A phenylalanine stood out from a helix of the target, a DUF4442 domain-containing protein, and side chains from a 63-residue minibinder gathered around it. Every structure and binding effect I describe was predicted by computation, and none was measured.

The target sequence was: MASSNTVTLPFDQSNPNIKKYIKQLKNPILQRIFLLFKLPSALFMGVRVRSVSPQEAKVTVPYSWRSQNPFKSTYFAAQAAAAEMSTGALAMLALQGRGKISMLITHMEGSYGKKANRTATFTCSDGDKVIQAVREAIETGEGRTITMLSIGTQIDQNGNEVEVSRFKFTWSFKVKQ

The binder started as: MEELYRMLVDFVEKVLDEMGLDYDEYSDEEIDEQFDEIAEKVAKNAGEKAPILLFIVKILRQF

Structure prediction before any mutation:
Amino acid sequence: MASSNTVTLPFDQSNPNIKKYIKQLKNPILQRIFLLFKLPSALFMGVRVRSVSPQEAKVTVPYSWRSQNPFKSTYFAAQAAAAEMSTGALAMLALQGRGKISMLITHMEGSYGKKANRTATFTCSDGDKVIQAVREAIETGEGRTITMLSIGTQIDQNGNEVEVSRFKFTWSFKVKQ
Amino acid sequence: MEELYRMLVDFVEKVLDEMGLDYDEYSDEEIDEQFDEIAEKVAKNAGEKAPILLFIVKILRQF
């Protein structure tokens, strides 16, 4: 087991802080409480974390009155919110128990290839990359960035999973003074 | 607002533990089926804050 409170602590999935974070995200009422107080716009749009591990997060946004645009599809910002949250969930997980580290988005890109008119699932699988970026920020004492990809898919009327959008979010990490 | 958030999380976590709902995987359906009981037990633990916490938990059911 890695020693706590050092700058070079390895990422350790058995860490109680990581287990607590994942448990709180898995619980629907605790997640809704978090969203109400910390991201009420996401709560209103129906954005929900559906699964999270150190390596991968899946976040959904429905097509509903709260998330729609006037063209019978899902508002571009609602899609971006779910995509961002899938990257942010992994980023938040990567810094659990590792001291005080600031994190923020410095850049985003999005492309909308198909109309999103069903529940869209945004999947980010860049957990290992963000764990490494956080480690580097700790070890060097310098800010580090990582660009994370989130791919949005929906199940069409034939039961096929199809991509509707994709996003890149660049997160910056720096150890707080 | 941060104090209210922390208080609500603490009460809900305690209630979930007491009800045996503190396990690795939850579904919306499992929580929604017991939502009223969770809300009532949170309120019983909240003292003077019971009206506001009950109101918040009931709002959360809509989402």

That phenylalanine was target F37, surrounded by binder M1, L4, Y5, L8 and I56. It belonged to a hydrophobic stretch that included target P28, I29, L30, I33, F34 and L36. Binder E2, D28 and D32 paired with nearby positive charges, while the binder's last residue, F63, rested against target L43, F44 and R66. Each round made substitutions in the best design so far, which I call the parent sequence.

## Round 1: positions 5, 12 and 27

The predicted effect of Y5L, V12Y and S27I on binding was strongly negative. Binder Y5, on the first helix, had reached target I33, F34, F37 and K38, while binder V12 had met target L30 and I33. The variant could not be placed reliably, so a lost ring or a crowded position 12 remained only guesses.

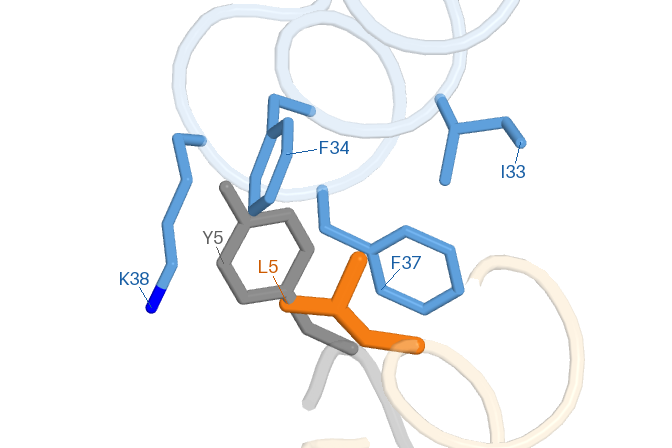
Binder Y5L, with the old side chain gray, the new one orange, and target I33, F34, F37 and K38 blue. Dashes in these pictures mark polar contacts in a single prediction; the text goes by what most predictions agree on, which may be fewer bonds.

## Round 2: positions 4, 38 and 60

L4R, I38E and L60M were predicted to be detrimental to binding. Binder R4 still met target F37, and binder M60, on the third helix, still met target R32, I33 and L36. However, binder E38 made no lasting contact, and packing elsewhere against target I29, L30 and F34 was lost. Perhaps the new charges sat poorly beside this hydrophobic surface.

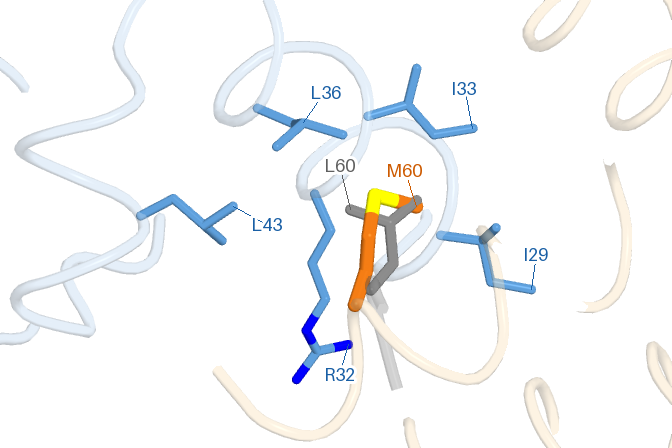
Binder L60M beside target R32, I33 and L36.

## Round 3: positions 32 and 60

D32Y and L60I left the binder's modelled hold about as it was. Binder Y32 traded a salt bridge to target R32 for a hydrogen bond and leaned on target P28 and I29, while binder I60 kept the leucine's partners. Losses elsewhere, including a salt bridge to target R50, may have offset the new packing. The parent sequence stayed.

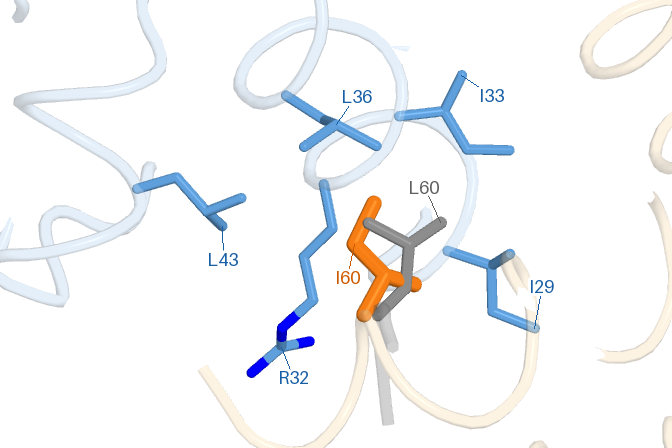
Binder L60I beside target R32, I33 and L36.

## Round 4: positions 27 and 31

Under S27F and I31F, the computed interface became weaker. Binder F27, in a loop, took over target P28 and I29, while position 31, on the second helix, let go of them. Binder D28 also lost its salt bridges to target R48 and R50, suggesting that the added bulk had displaced this corner.

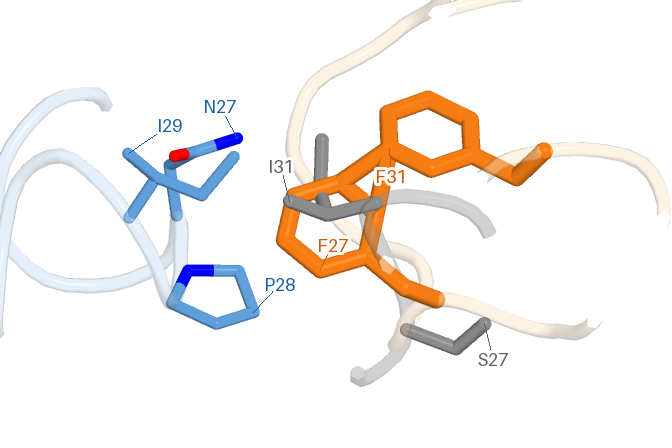
Binder S27F and I31F with target N27, P28 and I29.

## Round 5: positions 5 and 28

Y5L with D28V came out as highly unfavorable for predicted binding. No trustworthy arrangement of the complex emerged. The pair removed the ring beside target F37 and the negative charge facing target R48 and R50, and either loss could have mattered.

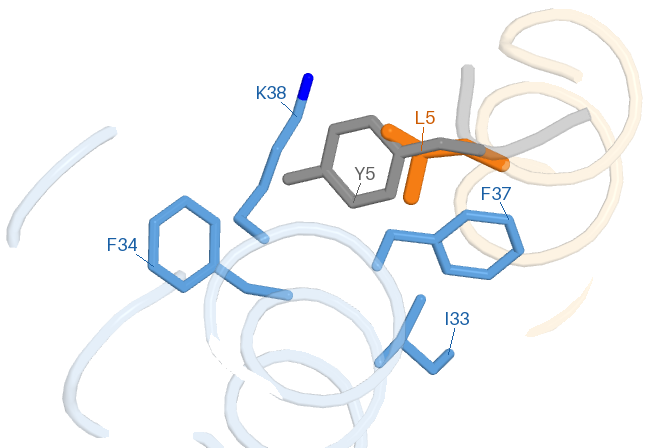
Binder Y5L with target I33, F34, F37 and K38.

## Round 6: positions 5 and 35

Y5T and F35Y had a strongly negative effect on computed binding. The binder's placement became uncertain. Binder F35 had touched target I29 and gained only a hydroxyl, so the likelier cause was threonine, which is much shorter than the tyrosine it replaced.

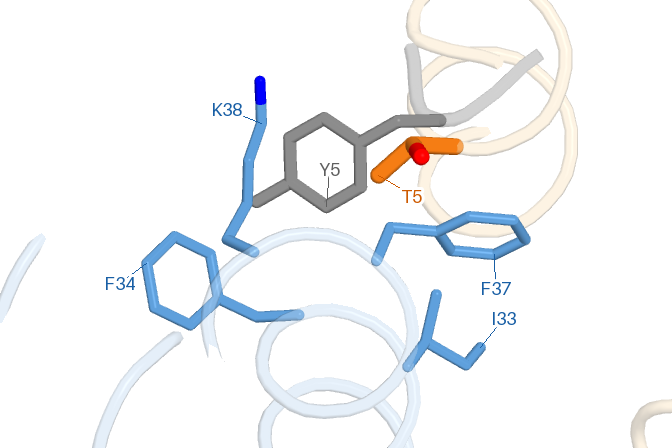
Binder Y5T with target I33, F34, F37 and K38.

## Round 7: positions 13, 28 and 35

E13L, D28F and F35Y were expected to harm binding relative to the parent sequence. Binder L13 could not keep the hydrogen bond to target Q24. Binder F28 lay against target P28, R32 and R48 without the aspartate's salt bridges, and binder Y35 stayed on target I29. Extra packing apparently did not repay the lost polar contacts.

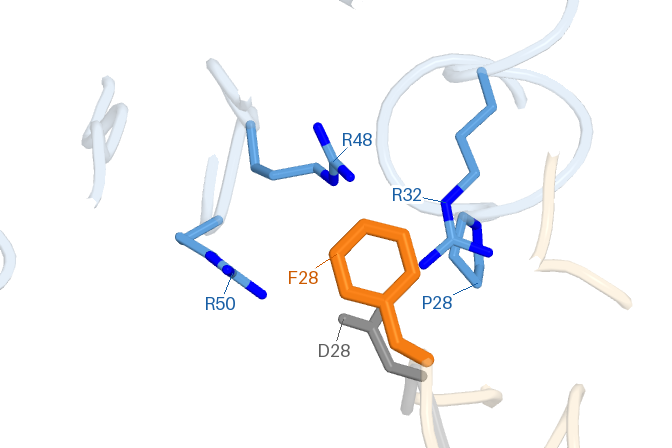
Binder D28F among target P28, R32, R48 and R50.

## Round 8: positions 5 and 63

Y5M and F63P left the predicted hold much looser. Binder M5 reached target F37 and K38 but missed I33 and F34. Binder P63 gave up target L43 and F44 and only grazed R66. Thinning the packing at both ends of the chain plausibly explained the drop.

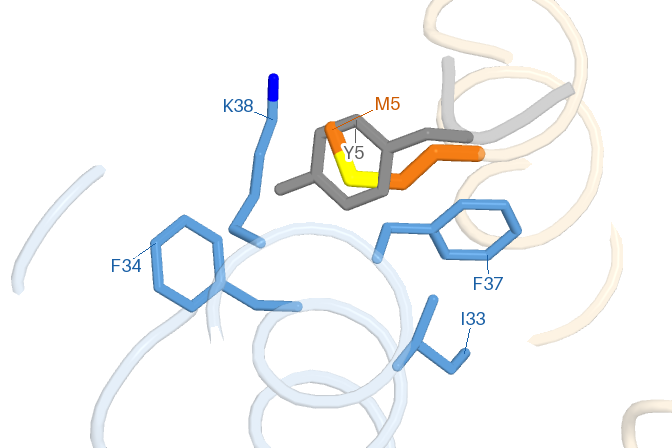
Binder Y5M with target I33, F34, F37 and K38.

## Round 9: positions 60 and 63

With L60Y and F63W, the modelled interface weakened. Binder Y60 added hydrogen bonds to the backbone of target R32 and I33 and reached target L43. But binder W63 lost target L43 and merely brushed F44 and R66. The larger rings may have competed for room.

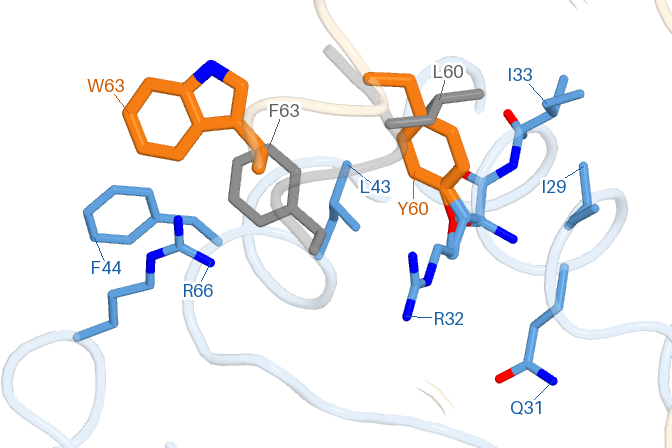
Binder L60Y and F63W with target R32, I33, L43, F44 and R66.

## Round 10: positions 5, 12 and 24

Y5P, V12T and D24E were unfavorable for predicted binding. Binder P5 retained only target F37, which binder M1, L4 and I56 all released. Proline lacks the backbone hydrogen-bond donor that a helix uses, so it may have distorted this region. Binder T12 added target I29, while binder E24 stayed at the fringe of target K26.

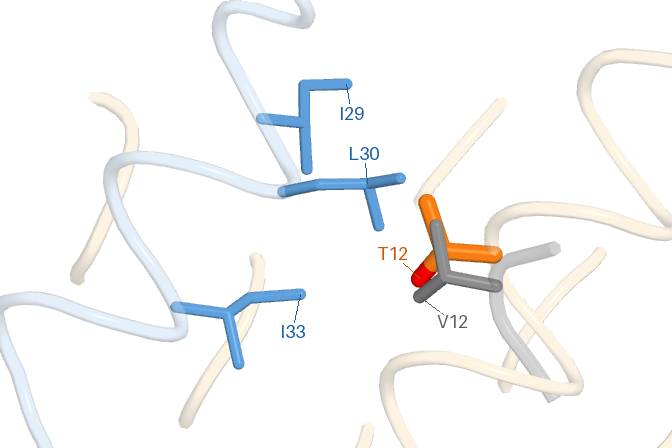
Binder V12T beside target I29, L30 and I33.

## Round 11: positions 35 and 57

The computed effect of F35Y and V57A on binding was roughly neutral, and neither was kept. Binder Y35 met target I29 as phenylalanine had, and binder A57 gave up only a glancing touch there. This tolerance supported the suspicion that Y5T had caused the damage in round 6.

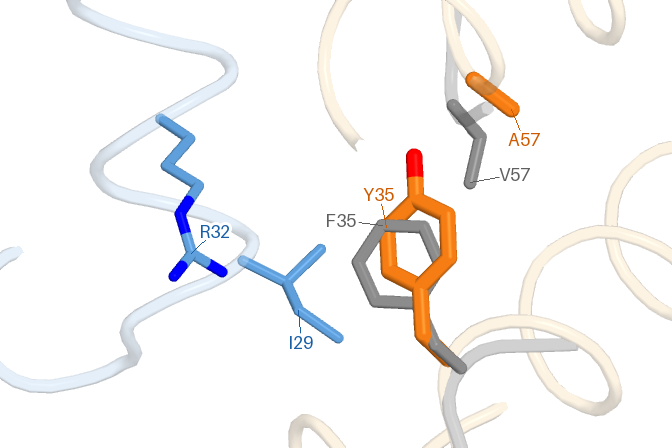
Binder F35Y and V57A with target I29 and R32.

## Round 12: positions 16 and 32

L16I and D32E were predicted to be about neutral for binding. Binder I16 settled against target N27 and L30, and the longer binder E32 bridged to target R48 as well as R32. Contacts elsewhere with target Q24, I29 and F34 disappeared, perhaps balancing the gains. The parent sequence was unchanged.

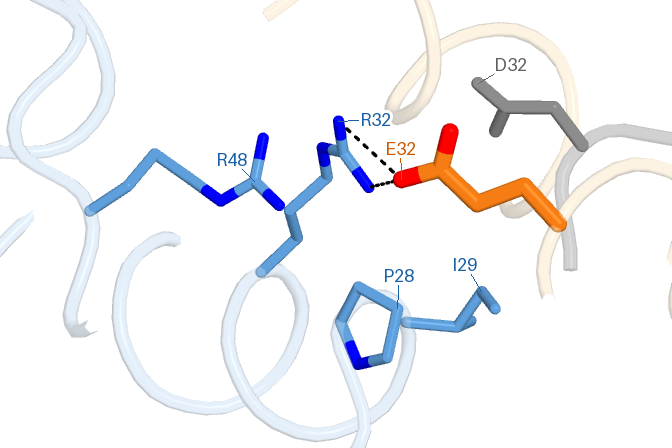
Binder D32E with target P28, I29, R32 and R48.

## Round 13: positions 31 and 63

I31V and F63Q left the modelled hold tighter, and both entered the parent sequence. The smaller binder V31 kept target P28 but released I29, which binder L16 and Y23 now reached. Binder Q63 left target F44, lay against target R32 and L43, and hydrogen-bonded to target R66, with a backbone hydrogen bond to target R48. These polar contacts may have suited the arginine-rich edge, although neither substitution was tested alone.

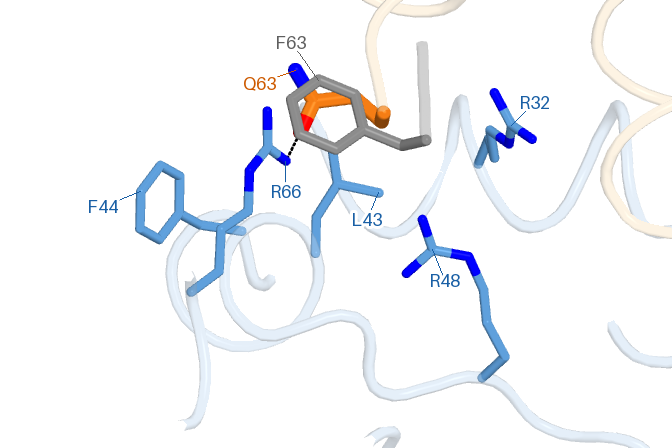
Binder F63Q among target R32, L43, F44, R48 and R66.

## Round 14: positions 8, 32 and 60

Under L8P, D32E and L60F, the predicted interface became far weaker than that of the new parent sequence. Binder L8 and L60 had both touched target I33, but the variant found no dependable position. D32E had been tolerated earlier, so suspicion fell on proline within the first helix, the ring at position 60, or both.

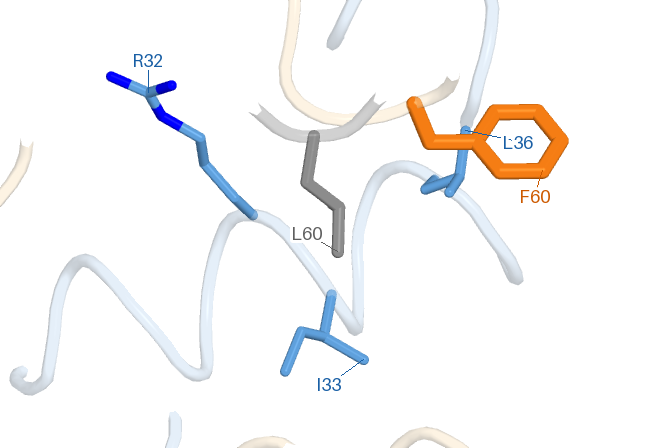
Binder L60F, with the variant laid onto the earlier design's pose, beside target R32, I33 and L36.

## Round 15: positions 35, 61 and 63

F35W, R61K and Q63F were favorable for computed binding, and all were carried forward. Binder W35 kept target I29 and R32, and binder K61 gained a backbone hydrogen bond to target R32. The restored binder F63 recovered target F44 while keeping the backbone hydrogen bond to target R48, which evidently did not require glutamine. Aromatic packing and backbone bonding together may have outweighed the lost salt bridge between binder D32 and target R32.

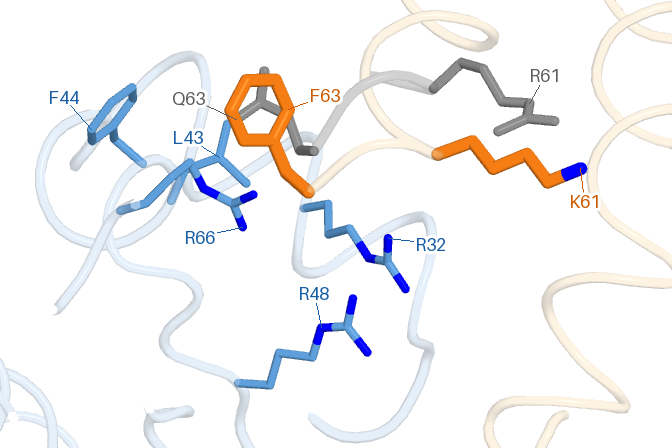
Binder Q63F and R61K with target R32, L43, F44, R48 and R66.

## Round 16: positions 23, 60 and 62

The predicted effect of Y23S, L60F and Q62R on binding was strongly negative. Binder S23 lost most of the tyrosine's contact with target N27 and P28. Binder F60 kept target L36 and L43 but left R32 and I33, and the backbone hydrogen bonds of binder K61 and F63 vanished. Binder R62 remained marginal. The ring may have shifted the third helix, though the serine could have shared the blame.

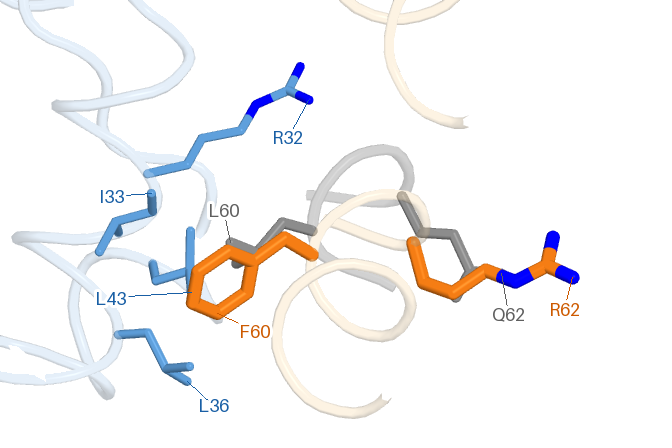
Binder L60F and Q62R with target R32, I33, L36 and L43.

## Round 17: positions 5, 23 and 28

Y5V, Y23I and D28T were expected to be severely detrimental to binding. The complex was too uncertain to show new contacts. Removing the rings beside target F37 and P28, along with the charge facing target R48 and R50, probably took away too much support.

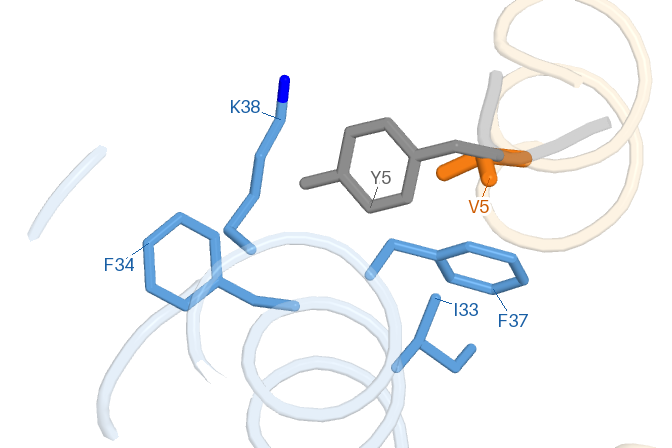
Binder Y5V with target I33, F34, F37 and K38.

## Round 18: positions 17 and 23

D17E and Y23V left the computed hold looser. Binder position 17 had no stable contact before or after, whereas binder V23 lost target N27 and P28. The neighbouring salt bridge from binder D24 to target K26 also broke. The shortened loop side chain was therefore the likelier cause.

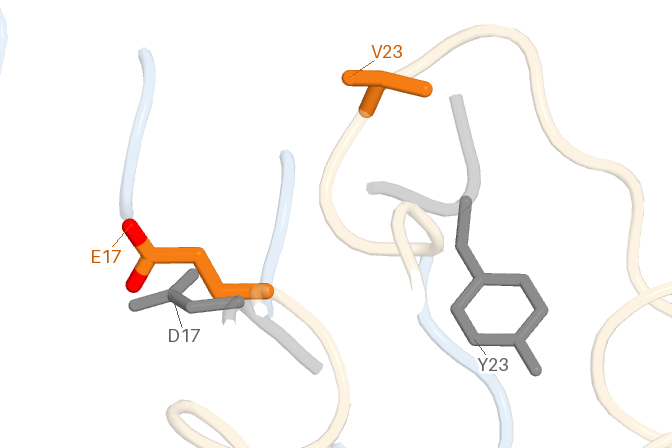
Binder Y23V and D17E, with the old binder laid onto the new pose and no target residue close enough to draw.

## What the predictions favored

The best design came from round 15, and its sequence was: MEELYRMLVDFVEKVLDEMGLDYDEYSDEEVDEQWDEIAEKVAKNAGEKAPILLFIVKILKQF

It differed from the start by I31V, F35W and R61K. Its predicted binding was far better, and its interface was modelled with confidence.

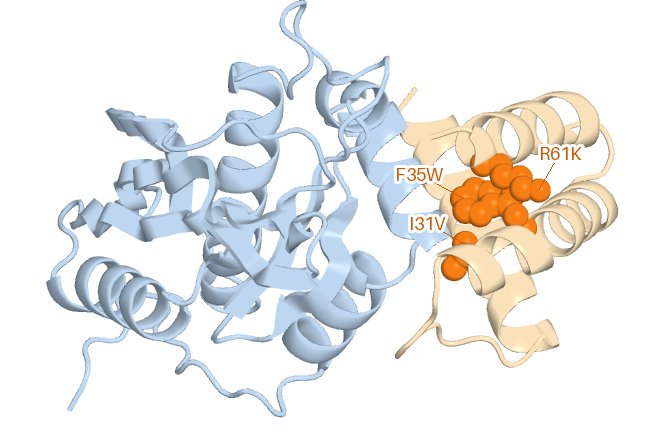
The whole final complex, with the target pale blue, the binder pale orange and the side chains that differ from the start as orange spheres.

So what did this target want? The predictions favored broad coverage of its hydrophobic stretch. Binder Y5 spanned target I33, F34, F37 and K38, supported by nonpolar binder M1, L4, L8 and V12. Every variant that replaced Y5 fared worse, usually far worse, although each carried other substitutions. Around target P28 and I29, the favored combination was a ring at binder position 23, a compact valine at 31 and a large aromatic at 35.

Against target R32, I33 and L36, binder position 60 was best served by leucine, with isoleucine apparently tolerated. At binder position 63, glutamine and phenylalanine each featured in an improvement, both with a backbone hydrogen bond to target R48, and phenylalanine also covered target F44. Around the rim, the favored design offered acidic side chains: binder E2 to target K38, binder E13 to target Q24, binder D24 to target K26, and binder D28 to target R48 and R50.

The cautions came from combined substitutions, so they remained inferences. On the binder, the predictions disfavored losing the rings at 5 and 23, removing the charge at 28, placing an aromatic at 60, ending on proline or tryptophan, and putting proline into the first helix.